Side-chain recognition between a nanobody and an Rrf2 family regulator

The target is an Rrf2 family transcriptional regulator from Cytophagales, or possibly one domain of it. The site is largely helical and mixes hydrophobic side chains with polar and charged ones. The binder is a nanobody of 119 residues, numbered sequentially along the chain.

Target sequence: MISKTCGYAIRAIVLLNEHPGEKLGVVQIAEQLGIPQHFLSKVLKDLAKHQLISSVKGPHGGYFSNQTTPNASLIDIIHVIDGLGVLNKCFLGKDRCSQTNPCPLHNEFEKSRQYLFEVFRNRTISQLNLSDAHNLI

Starting nanobody sequence: EVQLVESGGGLVQPGGSLTLSCAASGFTFRSHFMAWYRQAPGKKRELVAGIADEGDVVGMDSVKGRFTISRDNAKNSVYLQMNSLRAEDTAVYYCAAWPLMRSGNENYWGQGTLVTVSS

A model of the two together, with the target as the first chain:
């Protein structure tokens, strides 16, 4: 449903939220999370652009949590990284699952998608830790 | 003060159409995710459709192709065009809002408008 890149973004923002007051560079974050540095650089830039985290340039710069970070929801991160259209996709990879041509599990996937949407909308970064975020994704 | 005021509910025959409207005030509408939820008697409230400020849409497959969400940022309004209505669409429909890219944690809800699909 959500992309691997979005999973990287969630793990990065959870890591930063667990180190309040610390600025971490892309290399440090990539090493701690085991994530390709190239992908992480764009992720962190996008998160900072949308004020989900903060950044400062220079030799003592890096990325860090801000006042918004702990209260950001998972759906905010999904919106920034994947766009909300990812939540509309058919689970089996078809162009559409519709009531006029439903797959055998259409109603069950619809209910599951409803639950996932509400989970993503209501779950904040402060409610996660790095162990939970790693296992969740 | 924040207000979400729904209108456009009513009694309609199966196969009919209805347009719900939600007028918003008391917050910066343009930066909010807007959504329609519904709750049928004895059931849990469920998302019908939602729309971000730039027009990115999420919605349930059961209503896809029949219901269309839209927003007018100039009028601080969100709409739900409902076509090909069925008895199972009978519910109280709620307008909801929350800010994307949160600077707070408040979600706003309207009082609801009843839609009854019956012959």
């Amino acid at each position: 449903m959500i992309s691997k890149t979005c999973g990287y973004a969630i793990r990065a923002i959870v890591l930063l939220n667990e180190h309040p007051g610390e600025k971490l560079g892309v290399v440090q974050i990539a090493e701690q999370l085991g994530i390709p540095q190239h992908f992480l650089s764009k992720v962190l830039k996008d998160l900072a652009k949308h004020q989900l985290i903060s950044s400062v340039k220079g030799p003592h710069g890096g990325y860090f949590s801000n006042q918004t970070t702990p209260n950001a929801s998972l759906i905010d991160i999904i919106h920034v990284i994947d766009g909300l259209g990812v939540l509309n996709k058919c689970f089996l990879g078809k162009d559409r699952c519709s009531q006029t041509n439903p797959c055998p599990l259409h109603n069950e996937f619809e209910k599951s998608r409803q639950y996932l949407f509400e989970v993503f909308r209501n779950r904040t970064i402060s409610q996660l830790n790095l162990s939970d975020a790693h296992n969740l994704i | 003060e924040v207000q979400l005021v729904e209108s456009g509910g009513g009694l309609v025959q199966p196969g009919g159409s209805l347009t719900l409207s939600c007028a918003a005030s008391g917050f910066t509408f343009r930066s909010h995710f807007m959504a329609w939820y519904r709750q049928a008697p004895g059931k849990k409230r469920e998302l019908v459709a939602g729309i971000a400020d730039e027009g990115d849409v999420v919605g349930m497959d059961s209503v896809k192709g029949r219901f269309t969400i839209s927003r007018d940022n100039a009028k601080n309004s969100v709409y739900l065009q409902m076509n090909s209505l069925r008895a199972e669409d009978t519910a109280v429909y709620y307008c909801a809002a929350w800010p994307l890219m949160r600077s707070g944690n408040e979600n706003y809800w309207g009082q609801g408008t009843l839609v009854t699909v019956s012959s």

All structures and effects on binding described here are computational predictions, not measurements. Each round mutates the baseline, the best design up to that point.

Round 1 tests Phe33Gly in CDR1, where the phenyl ring rests against target Leu84 and Phe117. The variant's predicted affinity is lower than the baseline's. No reliable bound arrangement emerges, plausibly because glycine leaves this hydrophobic patch uncovered.

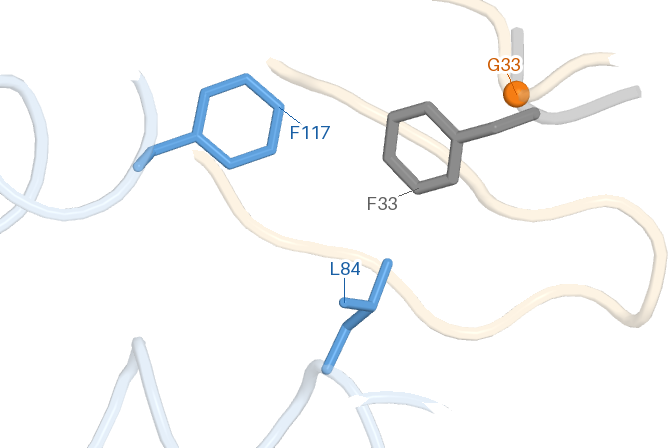
Phe33Gly beside target Leu84 and Phe117, with the old side chain gray, the new residue orange and target residues blue. The close-ups each come from a single predicted structure, whose polar contacts are dashed; the discussion ignores those that don't recur across predictions.

Round 2 tests Phe33Leu/Asp56Glu, changing the same ring and a CDR2 aspartate that lies against target Leu84 and hydrogen-bonds to its backbone. The variant is predicted to bind less strongly than the baseline. Its placement is uncertain, and this round cannot divide the loss between the mutations.

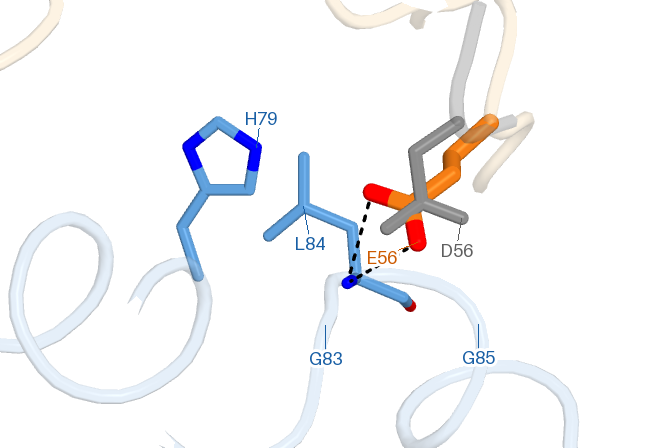
Asp56Glu with target His79, Gly83, Leu84 and Gly85.

Round 3 tests Ala52Leu in CDR2, where alanine grazes target His79 and Leu84. Predicted affinity is compromised. The model finds no convincing fit, so crowding by the larger leucine is only a possible explanation.

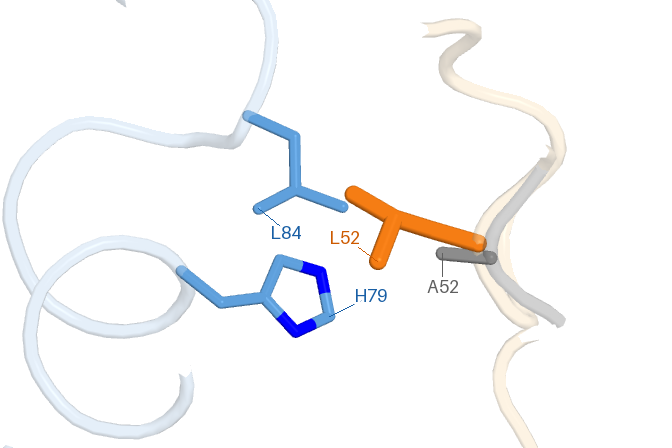
Ala52Leu, laid onto the earlier design's pose, near target His79 and Leu84.

Round 4 tests Ala52Leu/Leu100Ser, adding a mutation at a CDR3 leucine that brushes target Asp76 and His79. Weaker binding than the baseline's is expected. The pose is again unresolved, and since Ala52Leu is unfavorable alone, little can be inferred about serine.

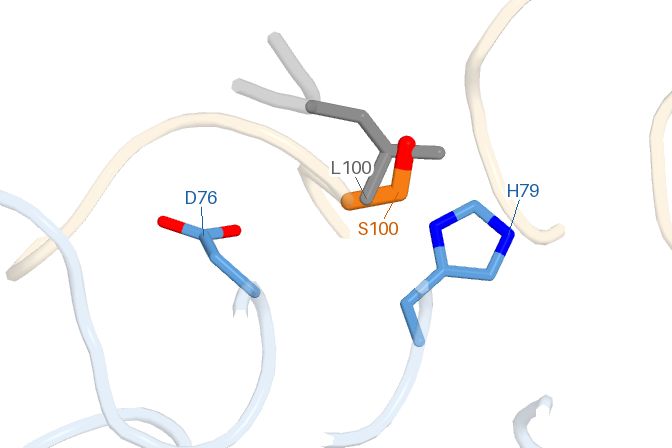
Leu100Ser near target Asp76 and His79.

Round 5 tests Asn107Glu in CDR3, where asparagine only skims target Arg121 and Asn122. Following this mutation, the complex is predicted to be more stable. Glu107 forms a salt bridge with target Arg121, and this pairing of opposite charges probably accounts for the gain. The variant replaces the starting design as the baseline.

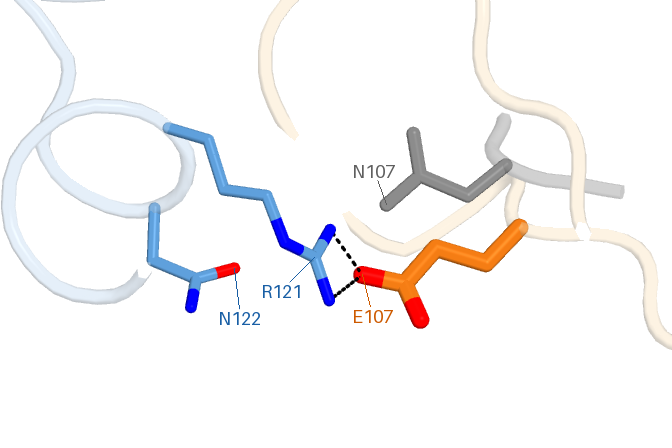
Asn107Glu with target Arg121 and Asn122.

Round 6 tests Glu54Asp, shortening a CDR2 side chain that hydrogen-bonds to target His79. Computed affinity is higher than the baseline's, and the mutation is kept. Aspartate makes the same bond, so the contacts do not explain the gain; perhaps the shorter chain gives up less freedom on binding.

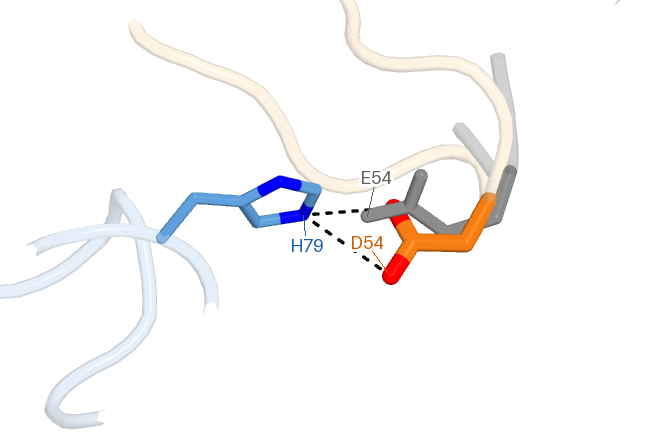
Glu54Asp beside target His79.

Round 7 tests Phe33Leu alone, replacing the ring that meets target Leu84 and Phe117. In the model, the variant binds less strongly than the baseline. Leucine hardly reaches Leu84 and loses Phe117, although binder Arg102 gains contact with target Thr124. Hydrophobicity apparently does not suffice without a ring's reach and flat face.

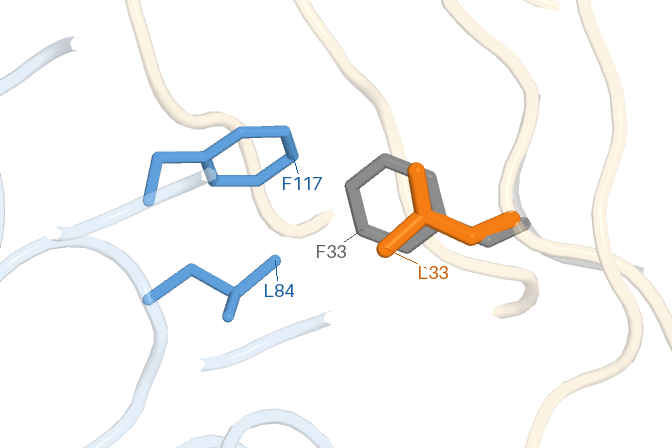
Phe33Leu with target Leu84 and Phe117.

Round 8 tests Trp98Ala in CDR3, where the indole lies against target Phe117 and Arg121. Predicted affinity is severely compromised. Alanine retains only a glancing contact with Arg121. Binder Tyr37 also loses its hydrogen bond to that arginine, and binder Met101 loses its packing and backbone hydrogen bond with target Asp76. The indole therefore seems to brace other contacts as well as making its own.

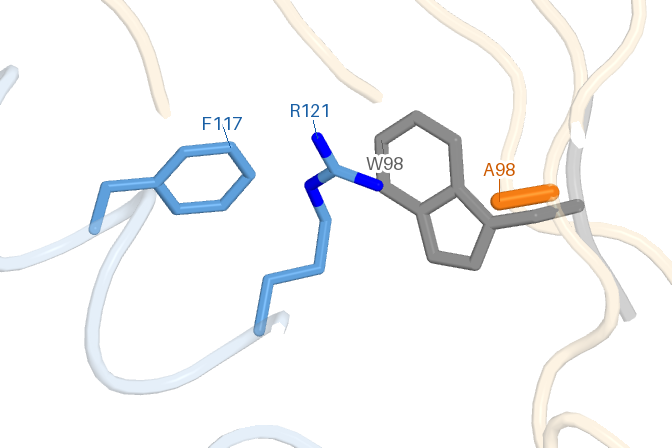
Trp98Ala with target Phe117 and Arg121.

Round 9 tests Asp54Tyr/Trp98Leu, altering the hydrogen-bond partner of target His79 together with the same indole. The variant is expected to show far weaker binding than the baseline. No trustworthy pose results, and either mutation or both could be responsible.

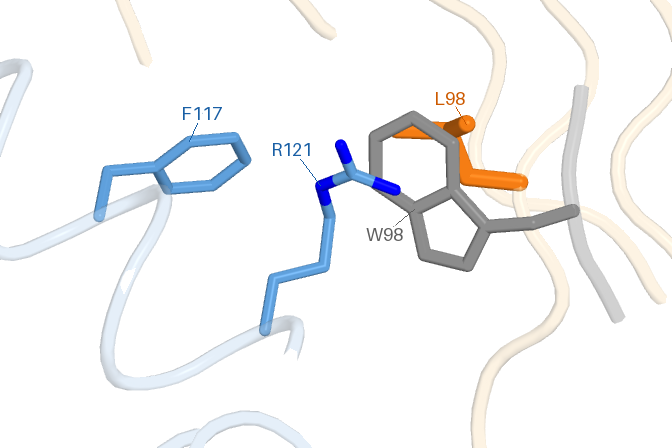
Trp98Leu with target Phe117 and Arg121.

Round 10 tests Trp98Tyr/Gly104Gln, changing the indole and a CDR3 glycine that has no consistent contact with the target. With these mutations, the modelled complex is far less stable. Tyrosine still meets target Arg121 but loses Phe117, while glutamine finds no lasting partner. The smaller ring may be unable to span both residues, though replacing a flexible glycine could also carry a cost.

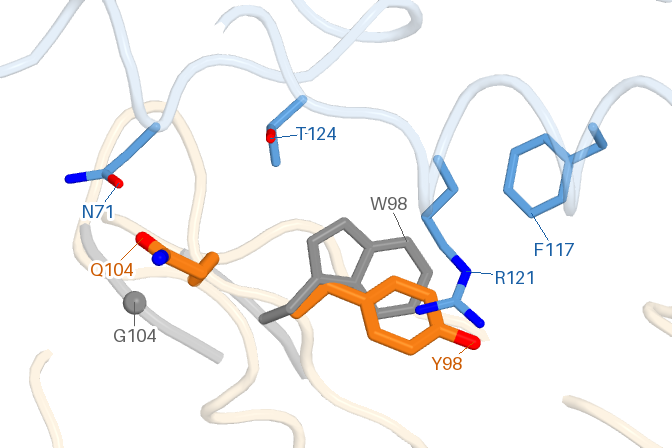
Trp98Tyr/Gly104Gln with target Asn71, Phe117, Arg121 and Thr124.

Round 11 tests Phe33Tyr/Val57Tyr. Phe33 sits against target Leu84 and Phe117, and Val57 in CDR2 has a backbone hydrogen bond to target Asn88. Predicted affinity is higher than the baseline's, and both mutations are carried forward.

Tyr33 now rests on target Ile75 and hydrogen-bonds to Asp76, a natural pairing for a ring tipped with a hydroxyl. Tyr57 loses the backbone bond and only grazes target Leu84 and Gly85. Binder Asp56 gains packing with target Gly83, and binder Val58 with target Leu84 and Asn88, while binder Met101 stops packing against Asp76. The new hydrogen bond and the closer CDR2 fit may both help, but neither mutation can be credited alone.

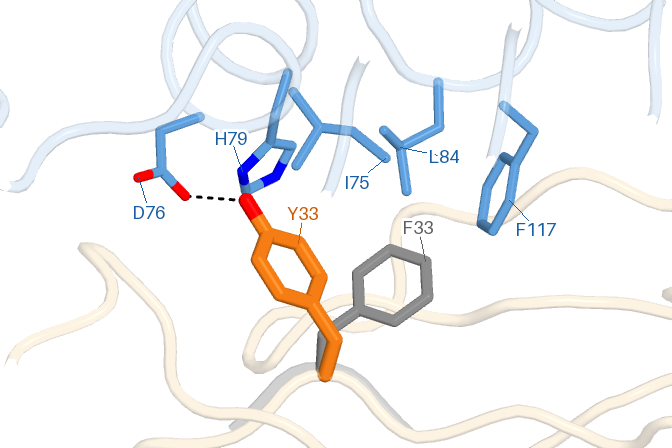
Phe33Tyr among target Ile75, Asp76, His79, Leu84 and Phe117.

Round 12 tests Tyr33Ile, exchanging the phenol that engages target Ile75 and Asp76 for a branched chain. The variant is predicted to bind far less strongly than the baseline. Isoleucine scarcely reaches either residue, and binder Asp61 loses a hydrogen bond to target Asn88, although binder Met101 regains its packing with Asp76. As with glycine and leucine, the result suggests that this position needs an aromatic ring.

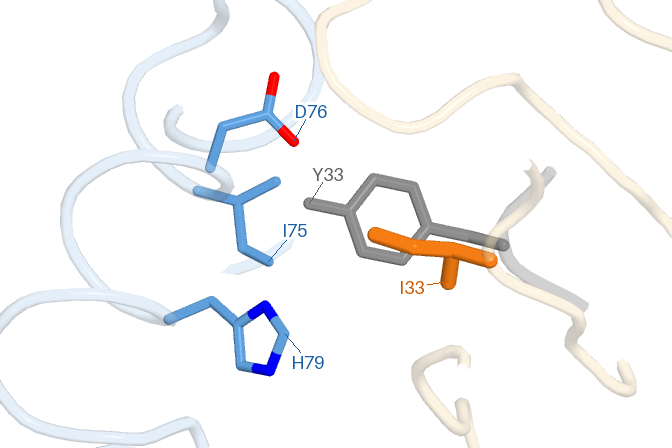
Tyr33Ile with target Ile75, Asp76 and His79.

Round 13 tests Val58Trp/Arg102Val. Val58 in CDR2 nestles among target Leu84, Leu87, Asn88 and Phe117, while Arg102 in CDR3 lies near the like charge of target Arg121. Computed affinity is greatly reduced.

Trp58 keeps the hydrophobic partners but loses Asn88, and Val102 brushes target Asn71 and Asp76. Binder Tyr37 no longer packs against target Glu118, and binder Asp61 loses its bond to Asn88, though binder Met101 again packs against Asp76. The bulky indole may wedge the surfaces apart, but its effect is not isolated.

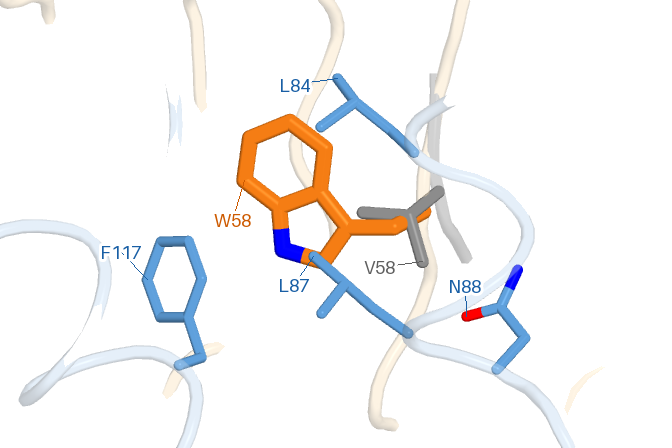
Val58Trp among target Leu84, Leu87, Asn88 and Phe117.

Round 14 tests Gly59Leu in CDR2, where glycine makes a backbone hydrogen bond to target Asn88. Binding is expected to be on par with the baseline, which is retained. The bond survives, presumably because it needs no particular side chain, although binder Val58 loses contact with Asn88.

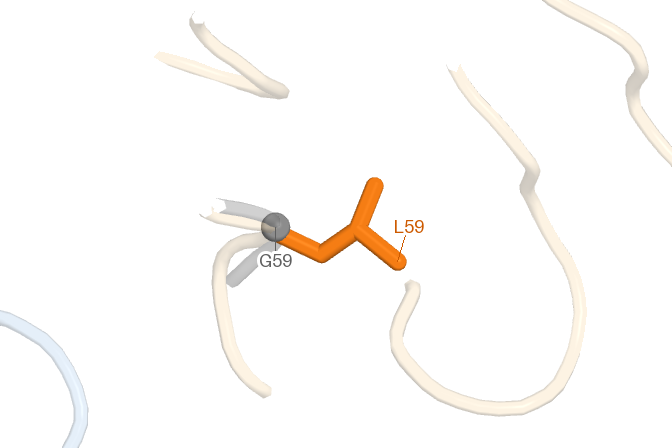
Gly59Leu, with no target residue near enough to be drawn.

Round 15 tests Trp98Glu, placing an acid where the indole meets target Phe117 and Arg121. Following this mutation, the complex is predicted to be much less stable. The binder has no dependable pose. A charge complementary to arginine appears to be no substitute for the broad aromatic surface.

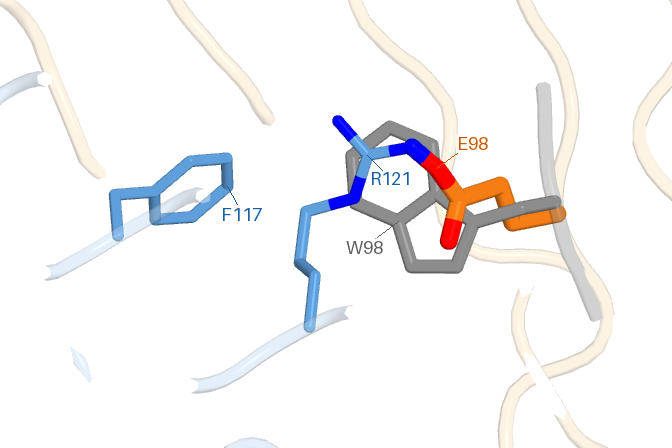
Trp98Glu with target Phe117 and Arg121.

Round 16 tests Arg102Gln, neutralizing the CDR3 charge near target Arg121. Predicted affinity is about the same as the baseline's, and the mutation is not kept. Glutamine lightly touches target Asn71, Ser73, Asp76 and Thr124, while binder Val58 loses contact with target Asn88. Any repulsion between the arginines is probably small, or its relief is offset elsewhere.

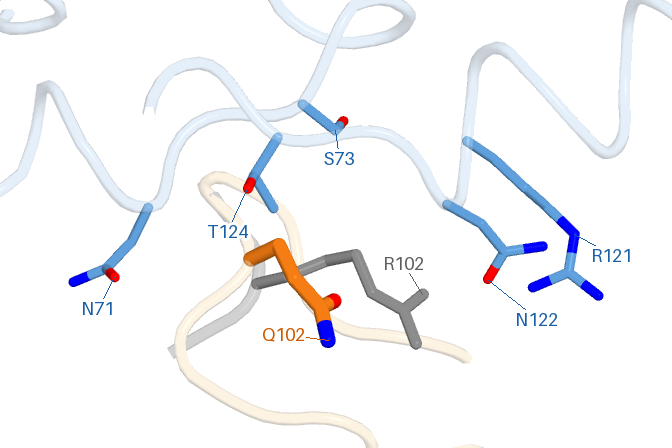
Arg102Gln with target Asn71, Ser73, Arg121, Asn122 and Thr124.

The best design of the series is the round 11 variant, which carries Phe33Tyr/Glu54Asp/Val57Tyr/Asn107Glu. It is predicted to bind far more strongly than the start, through a confidently modelled interface.

Its sequence: EVQLVESGGGLVQPGGSLTLSCAASGFTFRSHYMAWYRQAPGKKRELVAGIADDGDYVGMDSVKGRFTISRDNAKNSVYLQMNSLRAEDTAVYYCAAWPLMRSGNEEYWGQGTLVTVSS

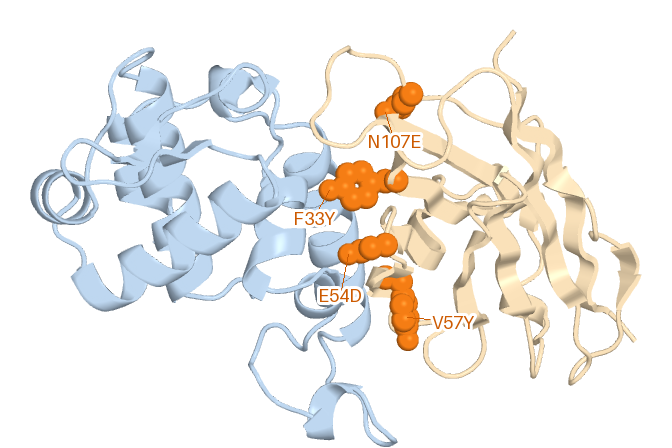
The whole final complex, with the target pale blue, the binder pale orange and the side chains that differ from the start as orange spheres.

Against this target, the predictions favor aromatic anchors: tryptophan at binder position 98, spanning target Phe117 and Arg121, and a ring at 33, where the best design's tyrosine meets target Ile75 and Asp76. Around them they favor well-placed acids, with glutamate at 107 for target Arg121 and aspartate over glutamate at 54 for target His79. The best design also keeps compact Ala52 and Val58, a backbone bond from position 59 to target Asn88, and framework contacts from Tyr37 to target Glu118 and Arg121, Leu47 to target Gln114 and Phe117, and Asp61 to target Arg113.

The predictions tolerate leucine at binder position 59 and glutamine at 102. They disfavor nonaromatic residues at 33, smaller replacements for Trp98 and leucine at 52, as well as added bulk at 58, although that last inference rests on a paired mutation.